Scientist: How does a small protein grip a surface that mixes exposed strand backbone, hydrophobic side chains and acidic groups, when water competes for every polar atom? The target is the lipoyl-binding domain of the glycine cleavage system H-like protein from Chlamydia pneumoniae.

Target sequence: VVRLGLTEKMQKNLGAILHVDLPSVGSLCKEGEVLVILESSKSAIEVLSPVSGEVIDINLDLVDNPQKINEAPEGEGWLAVVR

Starting minibinder, 78 residues: DLEAFIFDQRMRLTKEDLLEYFEELSNELSDEEFEENLYDVMLDYLEENGIDAEDSERRREVIYRFFKRVLREYIRRR

Predicted structure:
């Protein structure tokens, strides 16, 4: 079981996160395939999963509070849990 | 505690590139025409840049949000 989030360096490079498109719980992800899609102040990007498995949880708090990805990407700004 | 960190990405559309594209198109479209046809403008941009829009509804939705925001900013600044 792996909880996934951006590094501090990555969130800083992207700028302010304005919107996150999270995967569906129960979906399968593959290493190297899109896990989440982000809109930042500077860009739109696809973030790739580092692992293969089933998405068993997503951080729904980010729907209304995407800035938590900037504030604590390795803590409260976590994205998904994969089994 | 996080077990893995994400440091790999695919597709990156930047505001700077998009503003340049909008500048080119503004010679041919009024602001109103721009707004009315923005989805088609997006699809043309993605095709021209080798980004497959058909493969992912998720991709199209986020990119369109981005296009709308950048266009509003572009129009406001002119």
């Amino acid at each position: 079981v792996v909880r996934l989030g951006l590094t501090e360096k990555m969130q800083k490079n992207l700028g302010a996160i304005l919107h996150v498109d999270l995967p569906s719980v129960g979906s399968l992800c593959k290493e190297g395939e899109v896990l989440v899609i982000l809109e930042s102040s500077k860009s739109a990007i696809e973030v790739l999963s580092p692992v293969s498995g089933e998405v068993i949880d997503i951080n729904l708090d980010l729907v209304d509070n995407p800035q938590k990805i900037n504030e604590a990407p390795e803590g409260e700004g976590w994205l998904a849990v994969v089994r | 505690d996080l077990e893995a960190f994400i440091f790999d990405q695919r597709m990156r559309l930047t505001k700077e590139d998009l503003l340049e594209y909008f500048e080119e198109l503004s010679n041919e479209l009024s602001d109103e025409e721009f707004e009315e046809n923005l989805y088609d403008v997006m699809l043309d941009y993605l095709e021209e840049n080798g980004i497959d829009a058909e493969d992912s509804e998720r991709r199209r939705e986020v990119i369109y949000r981005f296009f709308k925001r950048v266009l509003r900013e572009y129009i406001r600044r002119r």

Colleague: The binder lays two strands against it and brings its third helix alongside. All structures and binding changes here are computed predictions, not measurements.

Scientist: Take F7L+R59F+F66Q in the binder. Loop residue F7 grazes target T7 and M10. In helix 3, R59 forms a salt bridge with target E46, and F66 covers target E39 and K42 through A44. What does this do to the strength of the complex?

Colleague: It is predicted to weaken it greatly, so the start stays. No reliable pose emerges to explain why, though losing the charge opposite target E46 may contribute.

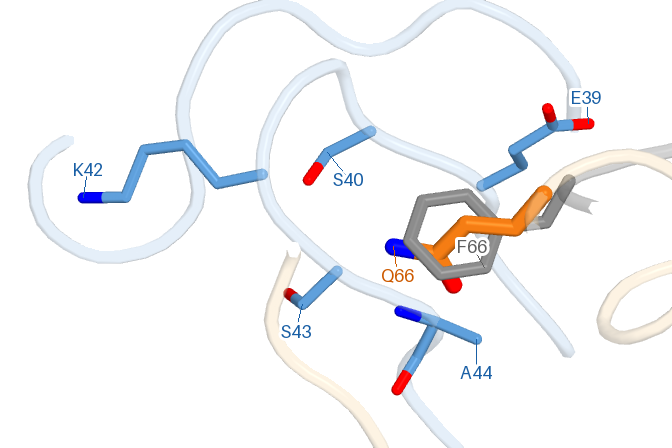
F66Q near target E39 and K42 through A44, with the old side chain gray, the new one orange and target residues blue. Throughout, dashed lines are the polar contacts of just the one model drawn; the text follows the consensus of the predictions, so the two can differ.

Scientist: In L2D+D8F+R58I, strand residue L2 brushes target R3, and loop residue D8 pairs backbones with target L48. On helix 3, R58 salt-bridges target D21 and hydrogen-bonds to the backbone of target D21 and L35. Is the effect on affinity positive, negative, or null?

Colleague: Strongly negative in the prediction, and the variant is dropped. Its placement is uncertain, but isoleucine cannot supply arginine's charge or side-chain hydrogen bonds, a plausible cost.

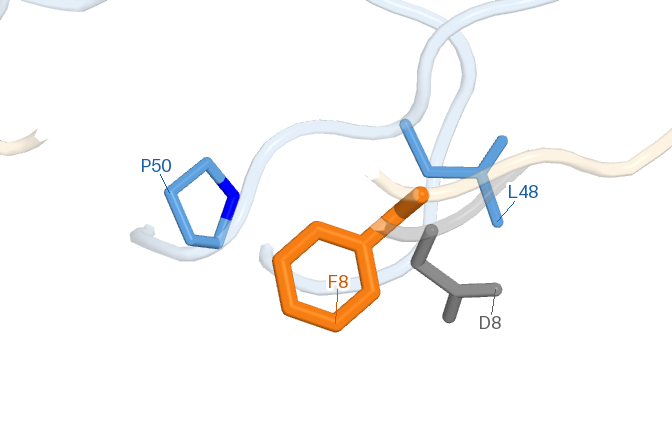
D8F beside target L48 and P50.

Scientist: How would L2S+I6L+R69Q change engagement? Besides L2, it alters I6 in strand 1, nestled against target L4, V47 and P50, and R69 in helix 3, which bonds to target E39 and the S40 backbone.

Colleague: Modelled engagement is far weaker, so the start remains. With no dependable pose, altered branching at 6 and lost charge at 69 are only candidate causes.

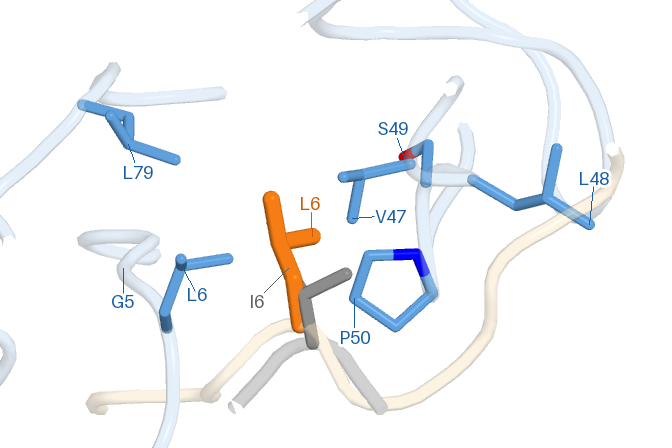
I6L among target G5, V47 and P50.

Scientist: Consider D1Q+F7D+R12L. Terminal D1 has no steady contact, F7 grazes target T7 and M10, and R12 in strand 2 rests on target S43 and I45. What happens to the complex?

Colleague: It is predicted to be much stronger, making this the best design so far. L12 gains a backbone hydrogen bond with target A44 and lies against A44, I45 and E46. D7 meets target M10, and Q1 brushes target V1. Leucine may seat the strand better, but the credit belongs to the swaps together.

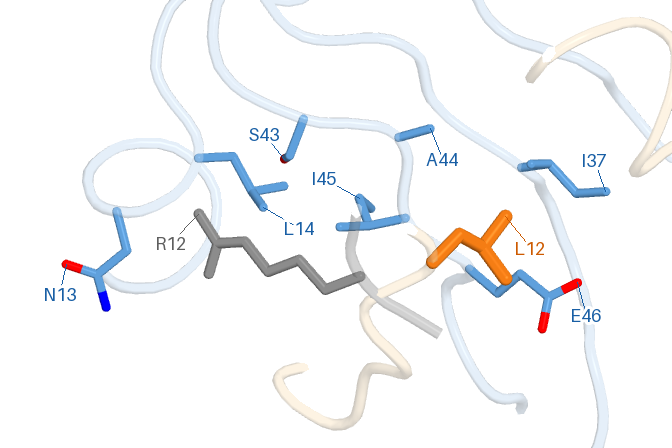
R12L beside target S43 through E46.

Scientist: On that design, take L2E+D8Q+F34I. L2 now pairs backbones with target V1 and R3, D8 does so with target L48, and F34 in helix 2 has no lasting contact. Which way does affinity move?

Colleague: Slightly upward, by prediction, and these swaps carry forward. E2 and Q8 keep the backbone bonds. Binder I6 gains packing with target G5 and L6, and binder Q9 with target I45, while some other packing is lost. The strands may be settling a little differently.

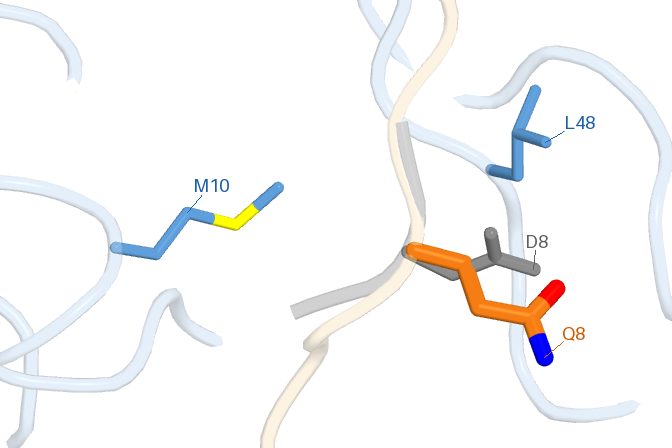
D8Q near target M10 and L48.

Scientist: R10V+L13M+K15D runs from strand 2 into helix 1. The old residues bond backbone to backbone with target E46, A44 and K42, respectively, and R10 also salt-bridges E46. How would engagement change?

Colleague: It is expected to stay about the same, so the swaps are not kept. V10 trades the salt bridge for contact with target L48. The backbone bonds survive, probably because they need no particular side chain.

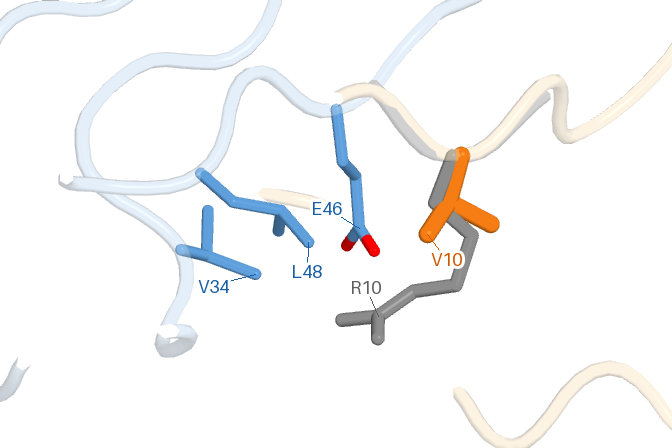
R10V near target V34, E46 and L48.

Scientist: What does F5Y+R10V+M11Q do to the complex? F5 in strand 1 leans on target E74, R10 pairs with target E46, and M11 in strand 2 touches target S43.

Colleague: Nothing notable is predicted, and the best design so far stands. Y5 adds contact with target T7, V10 again meets target L48, and Q11 still touches target S43. Positions 5 and 11 seem to accept some polarity.

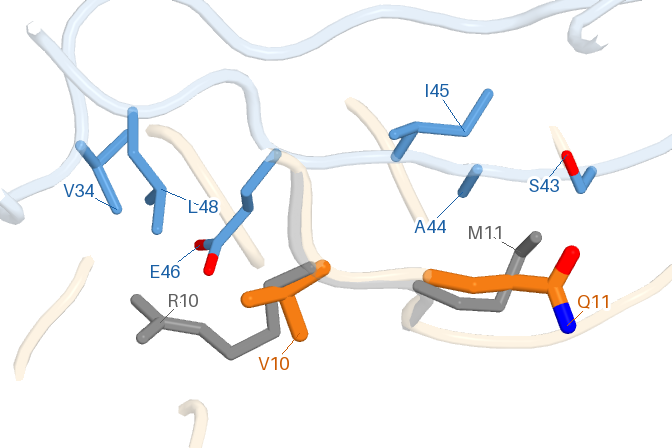
R10V and M11Q along target S43 through E46 and L48.

Scientist: In R10F+T14Y+V62H, R10 pairs with target E46, strand residue T14 skims target K42 and S43, and V62 in helix 3 sits against target D21, I37 and E39. Positive, negative, or null?

Colleague: Strongly negative for computed affinity, so it is set aside. F10 reaches target L48 and Y14 target S43. H62 bonds to the target L38 backbone but leaves D21. Histidine may be too bulky under the helix, though either other ring could contribute.

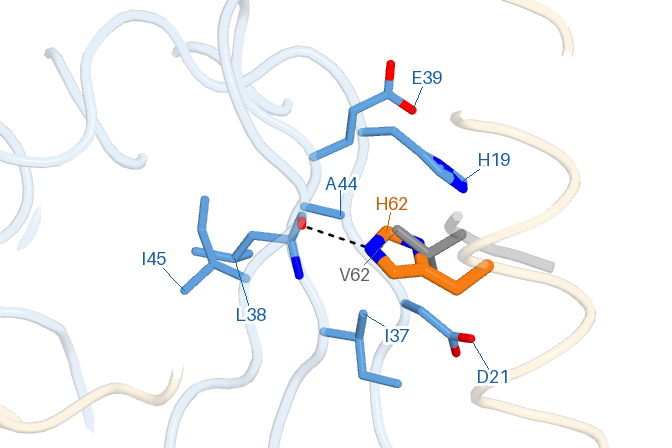
V62H among target D21, I37, L38 and E39.

Scientist: How would F5S+L12W+F66D alter engagement? F5 touches target E74, L12 lies on target A44 and E46, and F66 covers target E39 and K42 through A44.

Colleague: Predicted engagement falls sharply, and nothing is kept. There is no trustworthy pose, but aspartate could repel target E39, and tryptophan could crowd the paired strands.

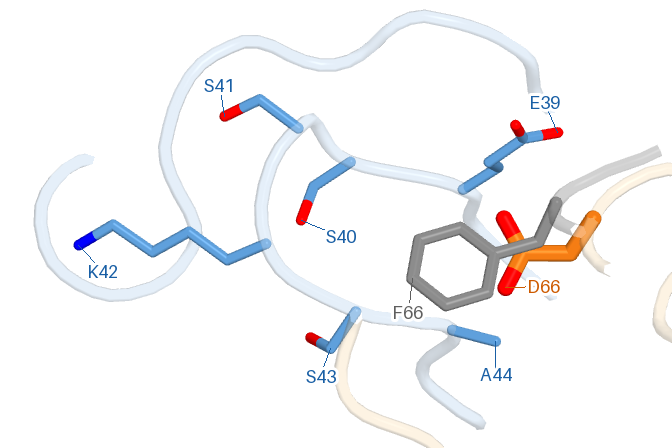
F66D facing target E39 through A44.

Scientist: Take M11V+E61R+I63L. M11 touches target S43. In helix 3, E61 has no steady contact, though it lies near target D21 in the starting design, and I63 grazes target A44. What does this do to the complex?

Colleague: It strengthens it slightly in the prediction, and becomes the best design so far. R61 forms a salt bridge with target D21, while V11 and L63 make only glancing contact. The charge reversal is the likeliest reason, although it is not isolated.

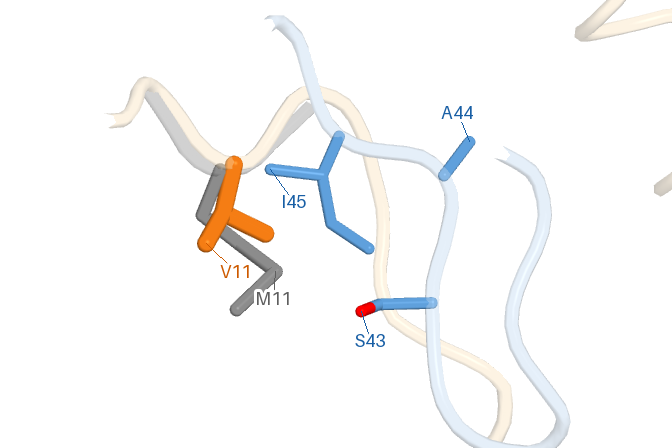
M11V beside target S43, A44 and I45.

Scientist: In F5N+I6N+R65K, F5 meets target E74, and I6 fits against target G5, L6, V47 and P50. R65 in helix 3 hydrogen-bonds to target H19 and salt-bridges target E39. What is the effect on affinity?

Colleague: Negative, as modelled, so the variant is dropped. N5 shifts to target T7. N6 bonds to the target L48 backbone but loses most of isoleucine's packing, and K65 merely rests on target H19. Both the lost hydrophobic fit and the lost arginine bonds could matter.

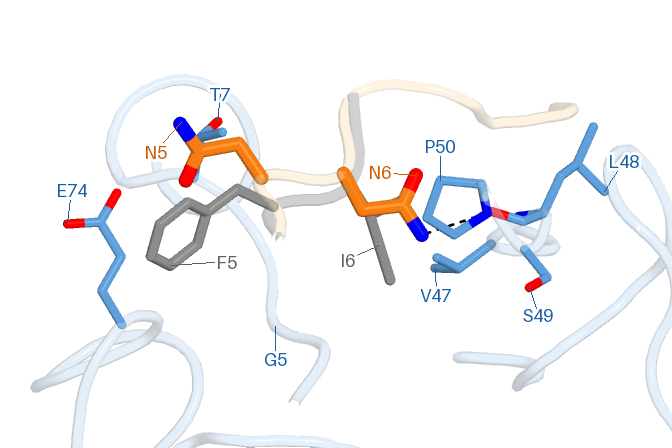
I6N and F5N near target T7, V47, P50 and E74.

Scientist: And E2I+R65K+F66S? E2 pairs backbones with target V1 and R3, R65 holds target H19 and E39, and F66 spans target E39 and K42 through A44. How does engagement respond?

Colleague: It is predicted to weaken, and these swaps are left behind. I2 loses the bond to target V1, K65 again loses arginine's polar contacts, and S66 exchanges broad packing for a hydrogen bond to target E39. The recurrence suggests lysine is a poor substitute at 65, without proving it.

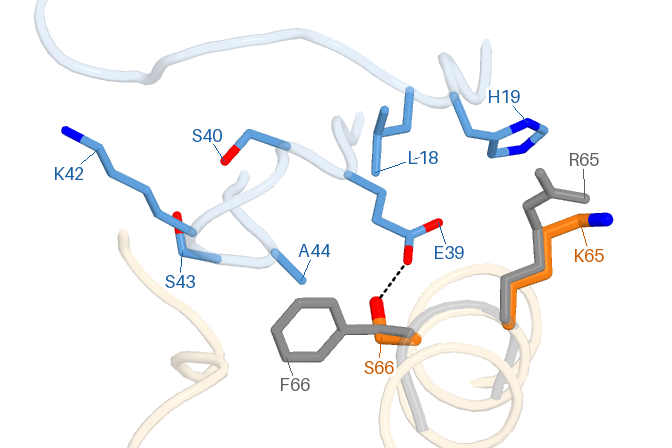
F66S and R65K near target H19, E39 and K42 through A44.

Scientist: What does F5H+R10T+F66Q do to the complex's strength? F5 rests on target E74, R10 pairs with target E46, and F66 covers that same target patch around E39.

Colleague: Nothing notable in the prediction, so it is not adopted. H5 touches target T7 and E74, T10 hydrogen-bonds to target E46, and Q66 lies against target E39. Binder R65 also loses its salt bridge. Apparently neither that bridge nor a ring at 66 is essential here, so F66Q need not explain the first variant's result.

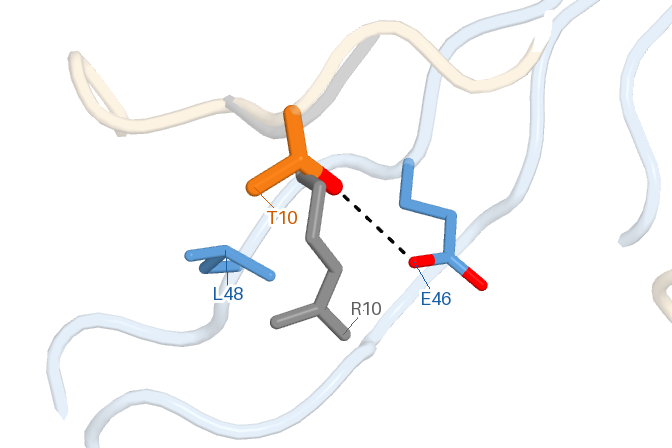
R10T beside target E46 and L48.

Scientist: In Q8P+R65H+R69A, Q8 bonds to and rests on target L48, and R65 holds target H19 and E39. R69 touches target L18, salt-bridges E39 and bonds to the S40 backbone. Is the effect positive, negative, or null?

Colleague: Negative for predicted affinity, and the variant is discarded. P8 keeps the backbone bond but loses the packing. H65 touches target H19 and hydrogen-bonds to target E39, which A69 hardly reaches. Removing both positive charges beside that acid is a likely cost.

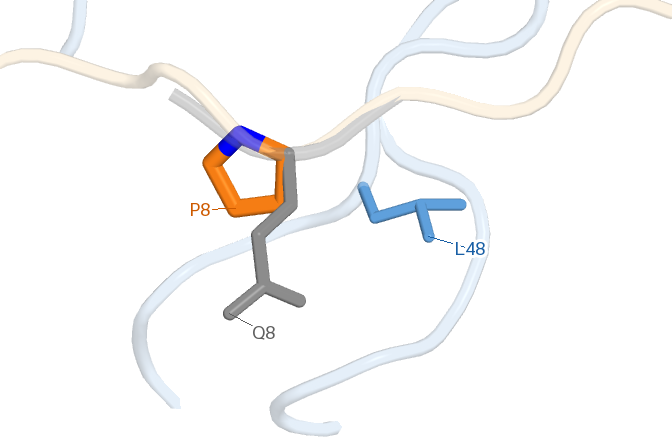
Q8P beside target L48.

Scientist: How would Q8Y+L13V+K15E change engagement? The old residues pair backbones with target L48, A44 and K42, respectively.

Colleague: Modelled engagement is essentially unchanged, so the best design so far stays. All those bonds persist, again suggesting that the backbone does the work. Since a ring fits at 8 here, R58I looks more suspect than D8F in the earlier variant.

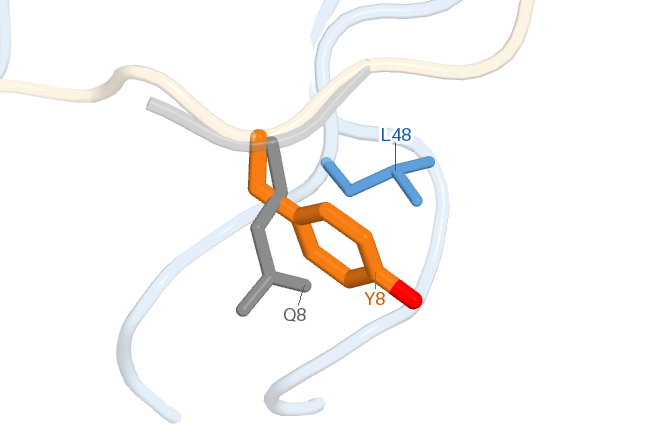
Q8Y beside target L48.

Scientist: Consider T14E+R58Y+R69Q. T14 skims target K42 and S43, R58 bonds to target D21 and L35, and R69 to target E39 and S40. What happens to the complex?

Colleague: It is predicted to be far weaker, and the swaps are dropped. E14 hydrogen-bonds to target S43, Y58 to the target D21 backbone, and Q69 to target E39. But the salt bridges from binder 58, 61 and 69 vanish, although R65 gains one with target D21. Neutral hydrogen bonds seem a poor replacement at this acidic patch.

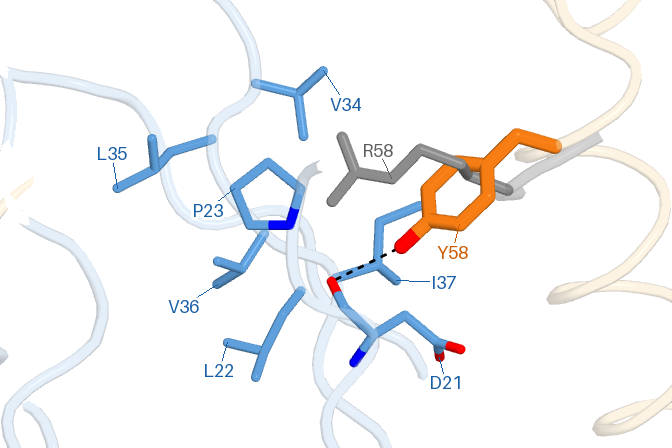
R58Y among target D21, L35 and I37.

Scientist: In E3T+R65H+R69A, strand residue E3 salt-bridges target R3, while R65 and R69 converge on target E39. Which way does affinity go?

Colleague: Probably down, though this prediction is less certain, and the variant is not kept. T3 only grazes target V2 and R3, H65 hydrogen-bonds to target E39, and A69 scarcely reaches it. Lost charge pairing at either site could be responsible.

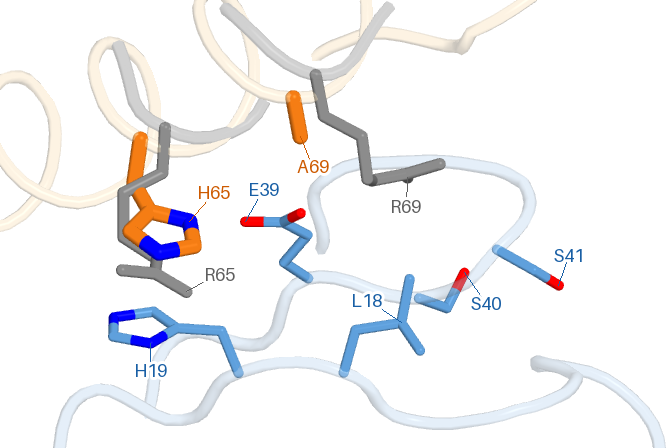
R65H and R69A near target L18, H19, E39 and S40.

Scientist: Which design comes out best overall?

Colleague: The one carrying D1Q+L2E+F7D+D8Q+M11V+R12L+F34I+E61R+I63L. It is predicted to bind far better than the start, with a confidently modelled interface.

Final sequence: QEEAFIDQQRVLLTKEDLLEYFEELSNELSDEEIEENLYDVMLDYLEENGIDAEDSERRRRVLYRFFKRVLREYIRRR

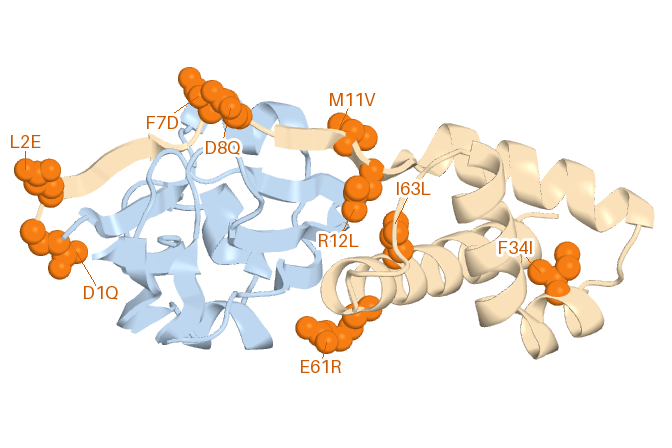
The whole final complex, with the target pale blue, the binder pale orange and side chains that differ from the start as orange spheres.

Scientist: So what does this target want from a binder?

Colleague: The predictions favor backbone pairing along target V1 to G5 and K42 to L48, supported by isoleucine at binder position 6 and leucine at 12. On helix 3, they favor a compact valine at 62 amid arginines: 58 and 61 for target D21, 59 for target E46, and 65 and 69 for target E39. Binder positions 5, 8, 10, 11, 13 and 15 accept several side chains, and 66 can take glutamine as well as phenylalanine, at least in one setting.

The predictions disfavor stripping those arginines, adding bulky rings at 12 or 62, making 6 polar, or placing an acid at 66. Because the swaps come in groups, each single-position preference remains an inference.